# A minibinder at the strand edge of a GFA family protein

The starting design is a 65-residue minibinder that lays two strands, flanked by helices, against a GFA family protein from Pseudomonadota.

Target sequence: MFVHCCHCTECQRQTGGAFAVNALIEADRIAVRQGAIREVMLPTESGGGLATQQCGECGAVLWMYYPGAGRGVAFLRAGTLDEPAACPPDIHIFTRSKQAWVRLPDGVLAVEGYYPMRETWPEDRFARLLAAKKAAGS

Starting design: GLSERERALRERDRSRARLRRELAPRGLTPLFIRLGVTFVVVAIFDEEEVAERRGESRRARRRRQ

A model of the two together, with the target as the first chain:
């Protein structure tokens, strides 16, 4: 649906890198073809927790569910794809904590914090987000 | 040995190609996560979405008009 590059300090801590690239996708579009997933809950300041989905063998975090989006919307770690270049960021968020040595690309939206999703996403992609959230909430 | 490994890679490639052909008429494309030889996850994307990000989206955008 949409690809975030998040520069917040929590994403830096979670990855041990400068940012996290999360591709938002309907949870029912992810299938485990071989192997096992282990869910590991991380505490959050909100208290809602972060439900990370990890490879059961190596512990790599592959996707996660955020409380505000529900379990119908997966935040897929784009860096775990065989072809991560298929998911370049649509937006850079939380740039107020971006590492100074990271240069943002020209022509890509960047914001200091969060952004208004309805006004920013293509209409058809935002409709998918709402549908995915409602399907899981029912 | 190496011939067993080569057969496994060829079967993987055929399996991926079949899935791509199956999904393409629906406007969908698979992206894969593979960790080692024993772990495979598939994420199903809209083909238009992937093409747009790769700079290939103008044909799909015209279809919407």
């Amino acid at each position: 649906m949409f690809v975030h590059c998040c520069h917040c300090t929590e994403c830096q801590r979670q990855t041990g890198g400068a940012f996290a690239v999360n591709a938002l996708i309907e949870a029912d579009r992810i299938a485990v073809r071989q192997g096992a997933i282990r869910e590991v809950m991380l505490p959050t300041e909100s208290g809602g927790g972060l439900a990370t989905q990890q490879c059961g063998e190596c512990g790599a975090v592959l996707w996660m569910y955020y409380p505000g989006a529900g379990r119908g919307v997966a935040f897929l770690r784009a860096g775990t794809l065989d072809e991560p270049a298929a998911c370049p960021p649509d937006i850079h968020i939380f740039t107020r904590s971006k590492q100074a040595w990271v240069r943002l690309p020209d022509g890509v939206l960047a914001v200091e914090g969060y952004y208004p999703m309805r006004e920013t996403w293509p209409e058809d992609r935002f409709a998918r987000l709402l549908a995915a959230k409602k399907a899981a909430g029912s | 040995g190496l011939s067993e490994r080569e057969r496994a890679l060829r079967e993987r490639d055929r399996s991926r190609a079949r899935l791509r052909r199956e999904l393409a008429p629906r406007g969908l494309t698979p992206l894969f996560i593979r960790l080692g030889v024993t772990f495979v996850v598939v994420a199903i994307f809209d083909e238009e979405e992937v093409a747009e990000r790769r700079g290939e989206s103008r044909r799909a955008r015209r279809r919407r008009q």

The binder's second strand pairs through backbone hydrogen bonds with the target's R29–Q34 segment. Its first strand runs beside the target's T80–D82, its first helix reaches that same aspartate, and its second helix forms a cluster of salt bridges. All structures and binding effects here are computational predictions, with no experimental measurements behind them. Each design is made from the baseline, the best design so far, and compared with it.

## The second helix and second strand

R53E reverses the charge of a binder arginine that rests on the target's V3 and P88, forms a salt bridge with its D90 and lies near its R125. The result is a large predicted loss, and the binder cannot be placed with confidence. Facing D90 with another acid probably costs more than relieving the repulsion from R125 returns.

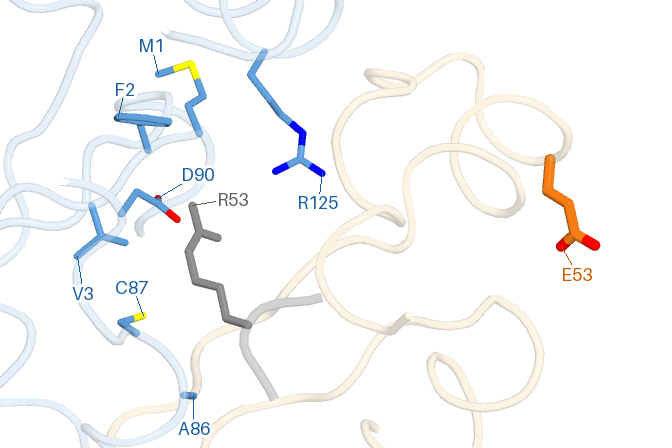
R53E overlaid on the baseline pose, with the old side chain gray, the new one orange and target residues, including V3, D90 and R125, blue. These views use one predicted model apiece and draw its polar contacts as dashes; only those that persist from model to model count as bonds in the text.

V42A trims a second-strand valine that pairs with the backbone of target A31 and leans on target R33. Predicted binding is about the same, so the baseline stands. Alanine keeps the pairing but loses the side-chain contact, while binder E22 gains a salt bridge to R33 and first-strand contacts shift. The backbone seems to matter most here.

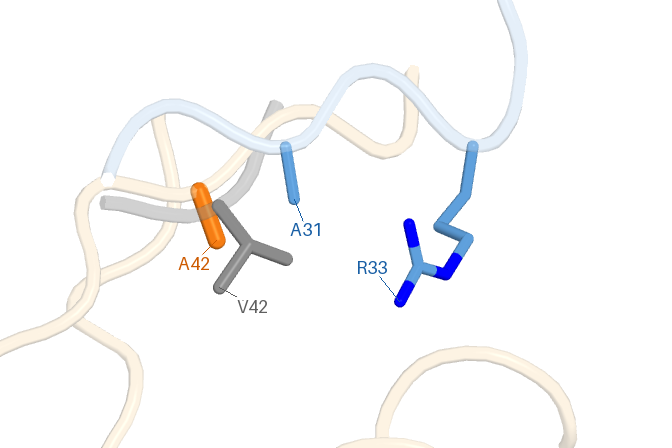
V42A beside target A31 and R33.

Binder F45 sits among the target's I25, L76 and C87, and F45A removes its ring. This design is predicted to bind far more weakly and has no reliable pose. A methyl group presumably leaves the hydrophobic pocket unfilled.

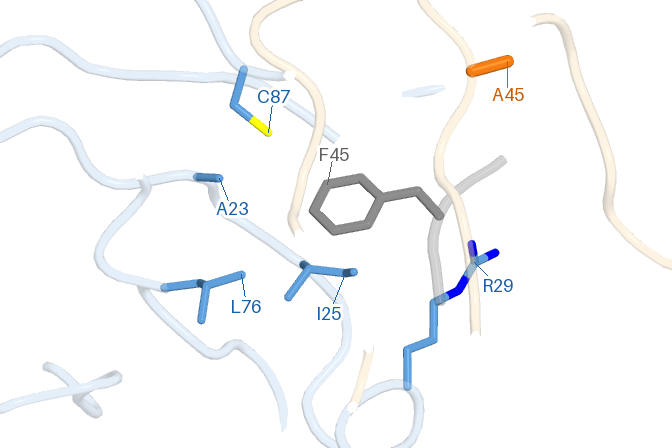
F45A overlaid on the baseline pose, with target I25, L76 and C87.

D46P puts proline in place of a binder aspartate that forms salt bridges with target R29 and R128. The modelled interface deteriorates sharply, leaving the binder's placement uncertain. Proline both removes the charge and constrains the backbone, effects that this design alone cannot separate.

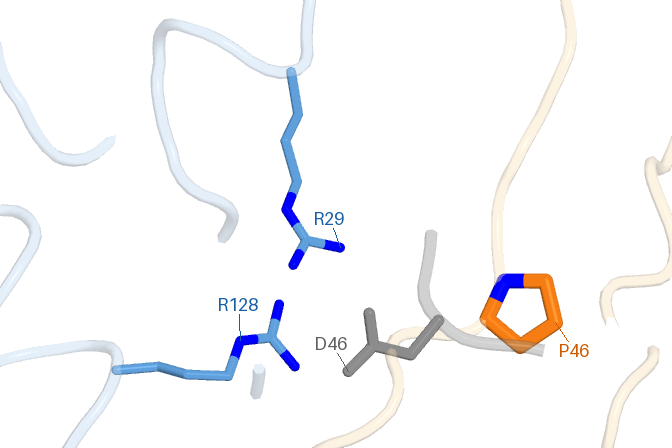
D46P overlaid on the baseline pose, with target R29 and R128.

I44T makes a second-strand residue smaller and more polar where it packs against target R29 and bonds to it through the backbone. The prediction is essentially unchanged, and isoleucine stays. Threonine retains the hydrogen bonds without the packing, suggesting that the packing contributes little.

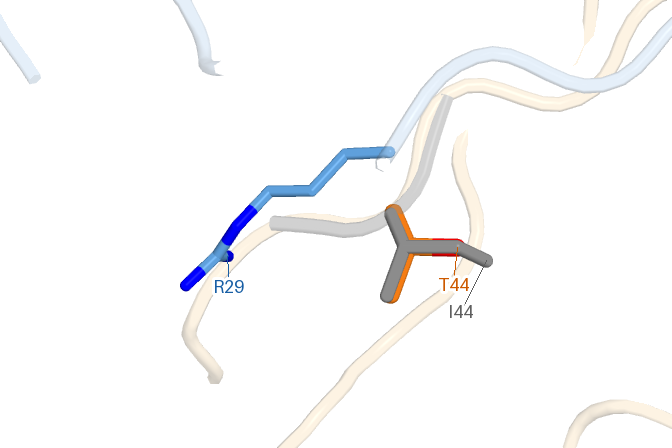
I44T beside target R29.

F45Y adds a hydroxyl to the binder ring lodged among target I25, L76 and C87. A large predicted loss follows, with no dependable pose. Together with the alanine result, this suggests a closely fitted pocket that needs a ring but cannot accommodate a polar extension.

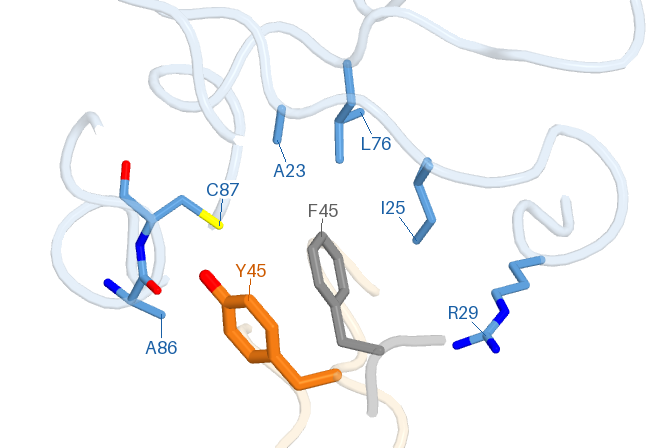
F45Y overlaid on the baseline pose, with target A23, I25, L76 and C87.

## The first strand and first helix

L28Y enlarges a first-strand leucine that only grazes target R29. The design is predicted to bind more weakly, and its position on the target is unresolved. So marginal a contact does not explain the loss.

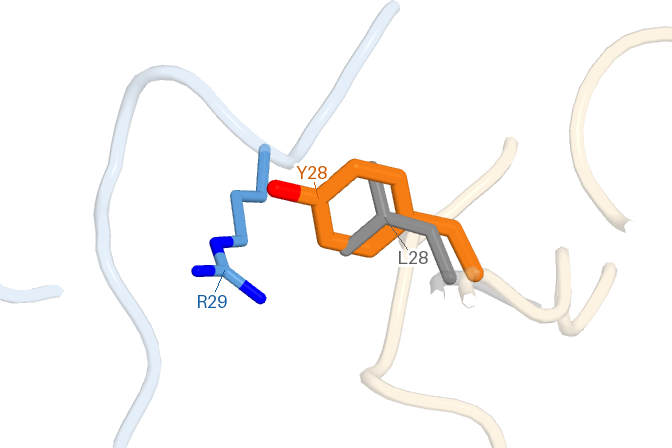
L28Y near target R29.

L35K exchanges a binder leucine resting on target C55 for lysine. The modelled interface improves, and this design becomes the baseline. K35 lies against target C58, while neighbouring binder R34 gains a salt bridge to target D82. Lysine may suit the site because its hydrocarbon stem can pack while its charged tip stays solvated.

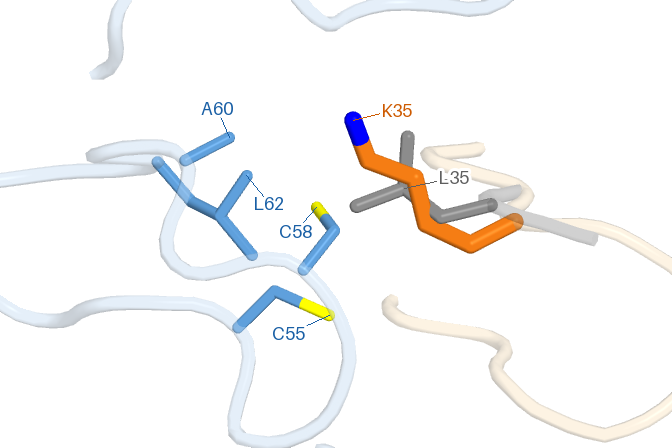
L35K with target C55, C58, A60 and L62.

R34S shortens that neighbouring arginine, which now meets target D82 through packing, a backbone hydrogen bond and the salt bridge. It brings a predicted gain and is carried forward with L35K. Serine keeps the backbone bond and adds a side-chain hydrogen bond to D82. A short hydroxyl may engage the aspartate at less cost than immobilizing a long, flexible arginine.

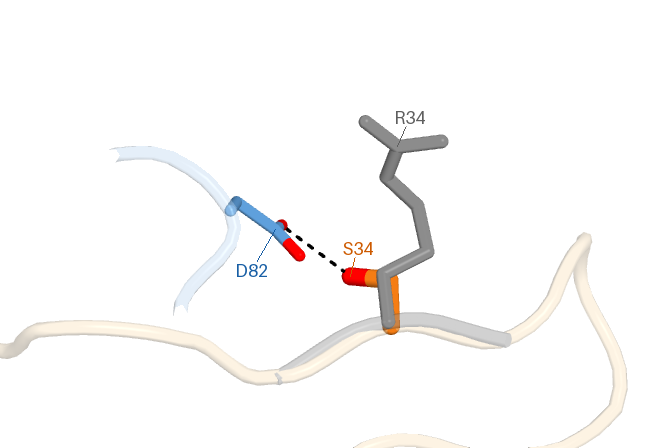
R34S beside target D82.

In the binder's first helix, R16 forms a salt bridge with target D82, and R16K preserves its positive charge. The design is predicted to bind much more weakly, and no trustworthy pose emerges. Charge alone appears insufficient: arginine's reach and forked hydrogen-bonding group may both be needed.

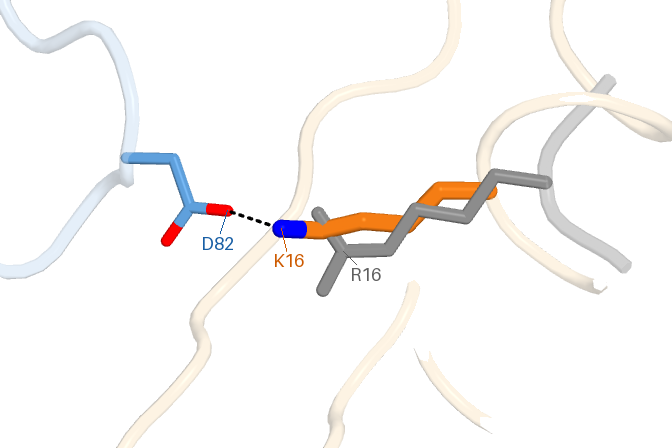
R16K near target D82.

## Along the paired strand

A43P introduces proline at a binder alanine that only brushes target R29, I30 and L76. There is no clear predicted gain or loss, and the baseline stays. Proline packs against L76, but binder V41 and V42 lose their packing on target W63 and A31, respectively. These changes may cancel.

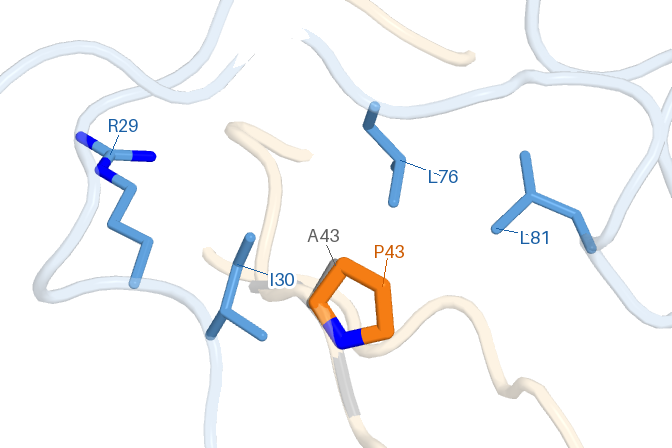
A43P with target R29, I30, L76 and L81.

V42Y places a large ring where the binder's valine pairs with target A31 and, in this baseline, touches both A31 and R33. The modelled interface holds about level, so valine is retained. Tyrosine makes the same contacts, although binder V41 slips off target W63. Extra bulk seems tolerated but unrewarded.

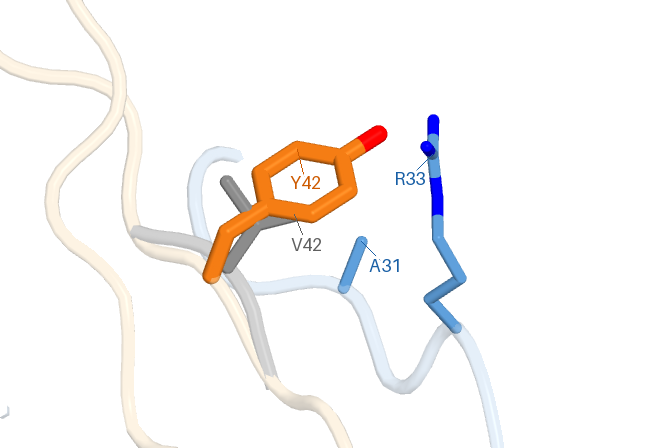
V42Y beside target A31 and R33.

D46N neutralizes the binder aspartate that bridges target R29 and R128. The design is predicted to bind about as tightly as the baseline and is not adopted. Asparagine makes a hydrogen bond to R29 in place of the salt bridges. The charge therefore looks dispensable, and the earlier loss with proline more likely reflects backbone distortion or the absence of a polar side chain.

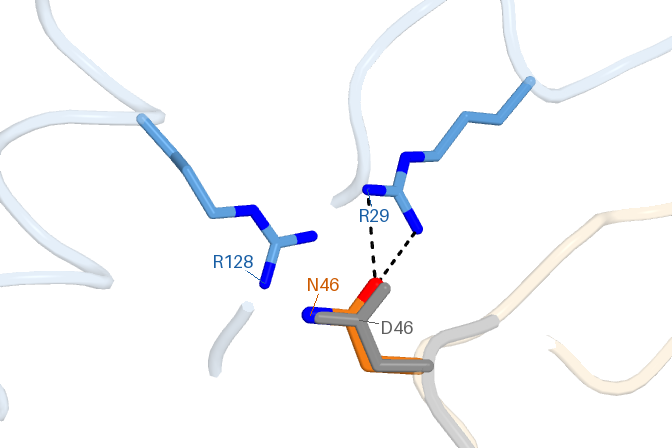
D46N with target R29 and R128.

I44V removes a carbon from the binder isoleucine whose backbone bonds to target R29. Predicted binding hardly moves, and the baseline is kept. Valine preserves those bonds, as threonine did, which again points to a mainly backbone role, though all three residues share a strand-favoring branched shape.

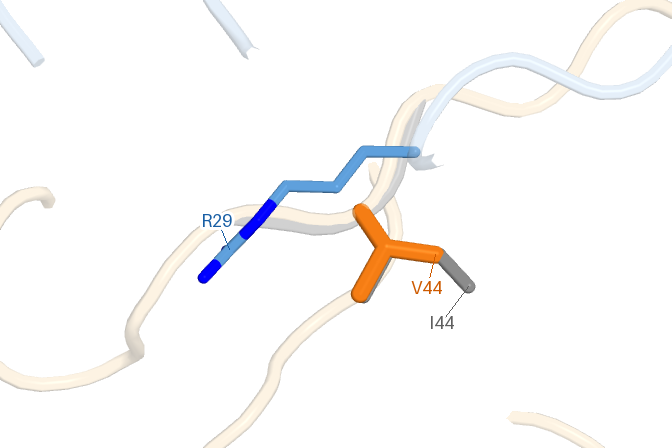
I44V beside target R29.

Binder V40 pairs with the backbone of target R33 and Q34 and packs against both; V40E gives it a negative charge. This design is predicted to bind more tightly and becomes the baseline. Glutamate gives up the packing on Q34, keeps the other contacts and adds a salt bridge to R33, the likely source of the gain. Elsewhere, binder R53 settles against target D90.

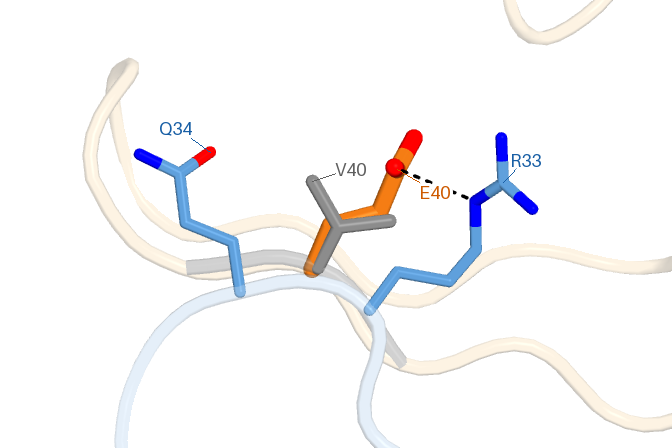
V40E with target R33 and Q34.

T38P replaces the binder threonine that hydrogen-bonds to target E57. The modelled interface deteriorates greatly. Proline rests on target Q34, but the E57 bond disappears, as do binder V37's backbone bond to Q34 and binder R53's packing on target D90. Although binder K35 gains contact with target C55, the new packing apparently cannot repay the lost hydrogen bonds.

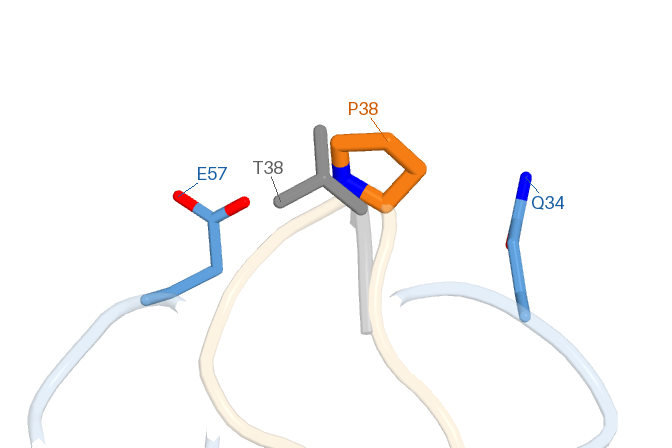
T38P with target Q34 and E57.

V42A is now made alongside binder E40, shortening the valine that contacts target A31 and R33. The predicted effect is neutral, and valine remains. Alanine keeps the A31 pairing and still touches R33; binder S15 gains a backbone bond to R33, while binder R53 loses its packing on target D90. Side-chain size again seems unimportant here.

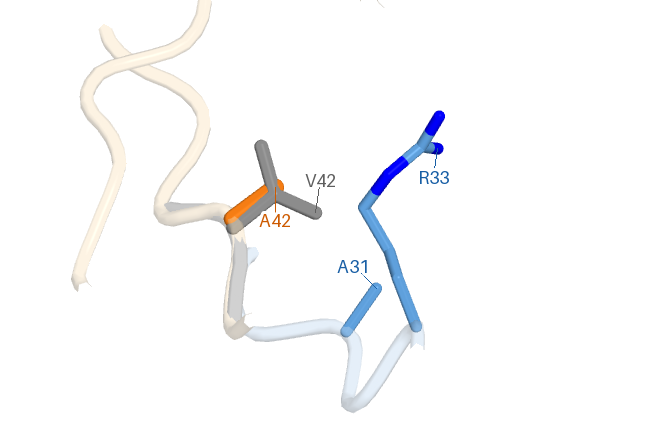
V42A with target A31 and R33.

## The whole interface

The best design carries L35K, R34S and V40E. It is predicted to bind far more tightly than the starting design, and its interface is modelled with confidence.

Final design: GLSERERALRERDRSRARLRRELAPRGLTPLFISKGVTFEVVAIFDEEEVAERRGESRRARRRRQ

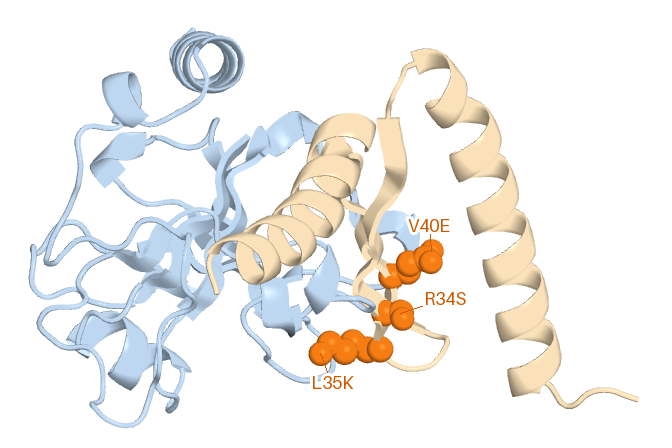
The final complex, with the target pale blue, the binder pale orange and the side chains changed by R34S, L35K and V40E as orange spheres.

The predictions favor a binder that pairs with the target's strand edge through the backbones of positions 40, 42 and 44 and fills the adjacent hydrophobic pocket with phenylalanine at 45. Binder L31, I33, F39 and V41 supply further nonpolar packing, and E49, E52 and R54 add salt bridges, though none of these is tested by replacement.

At the polar sites, the predictions favor arginine at 16 and serine at 34 facing target D82, arginine at 53 facing target D90, glutamate at 40 facing target R33, and threonine at 38 facing target E57. Lysine is preferred to leucine at 35. There is more latitude at 42, which accepts small or large side chains, at 44, which accepts threonine or valine, and at 46, which accepts asparagine.

The predictions argue against shrinking or hydroxylating the binder's F45, reversing the charge at 53, substituting lysine at 16 or placing tyrosine at 28. Proline, although tolerated at 43, is best avoided at 38 and 46.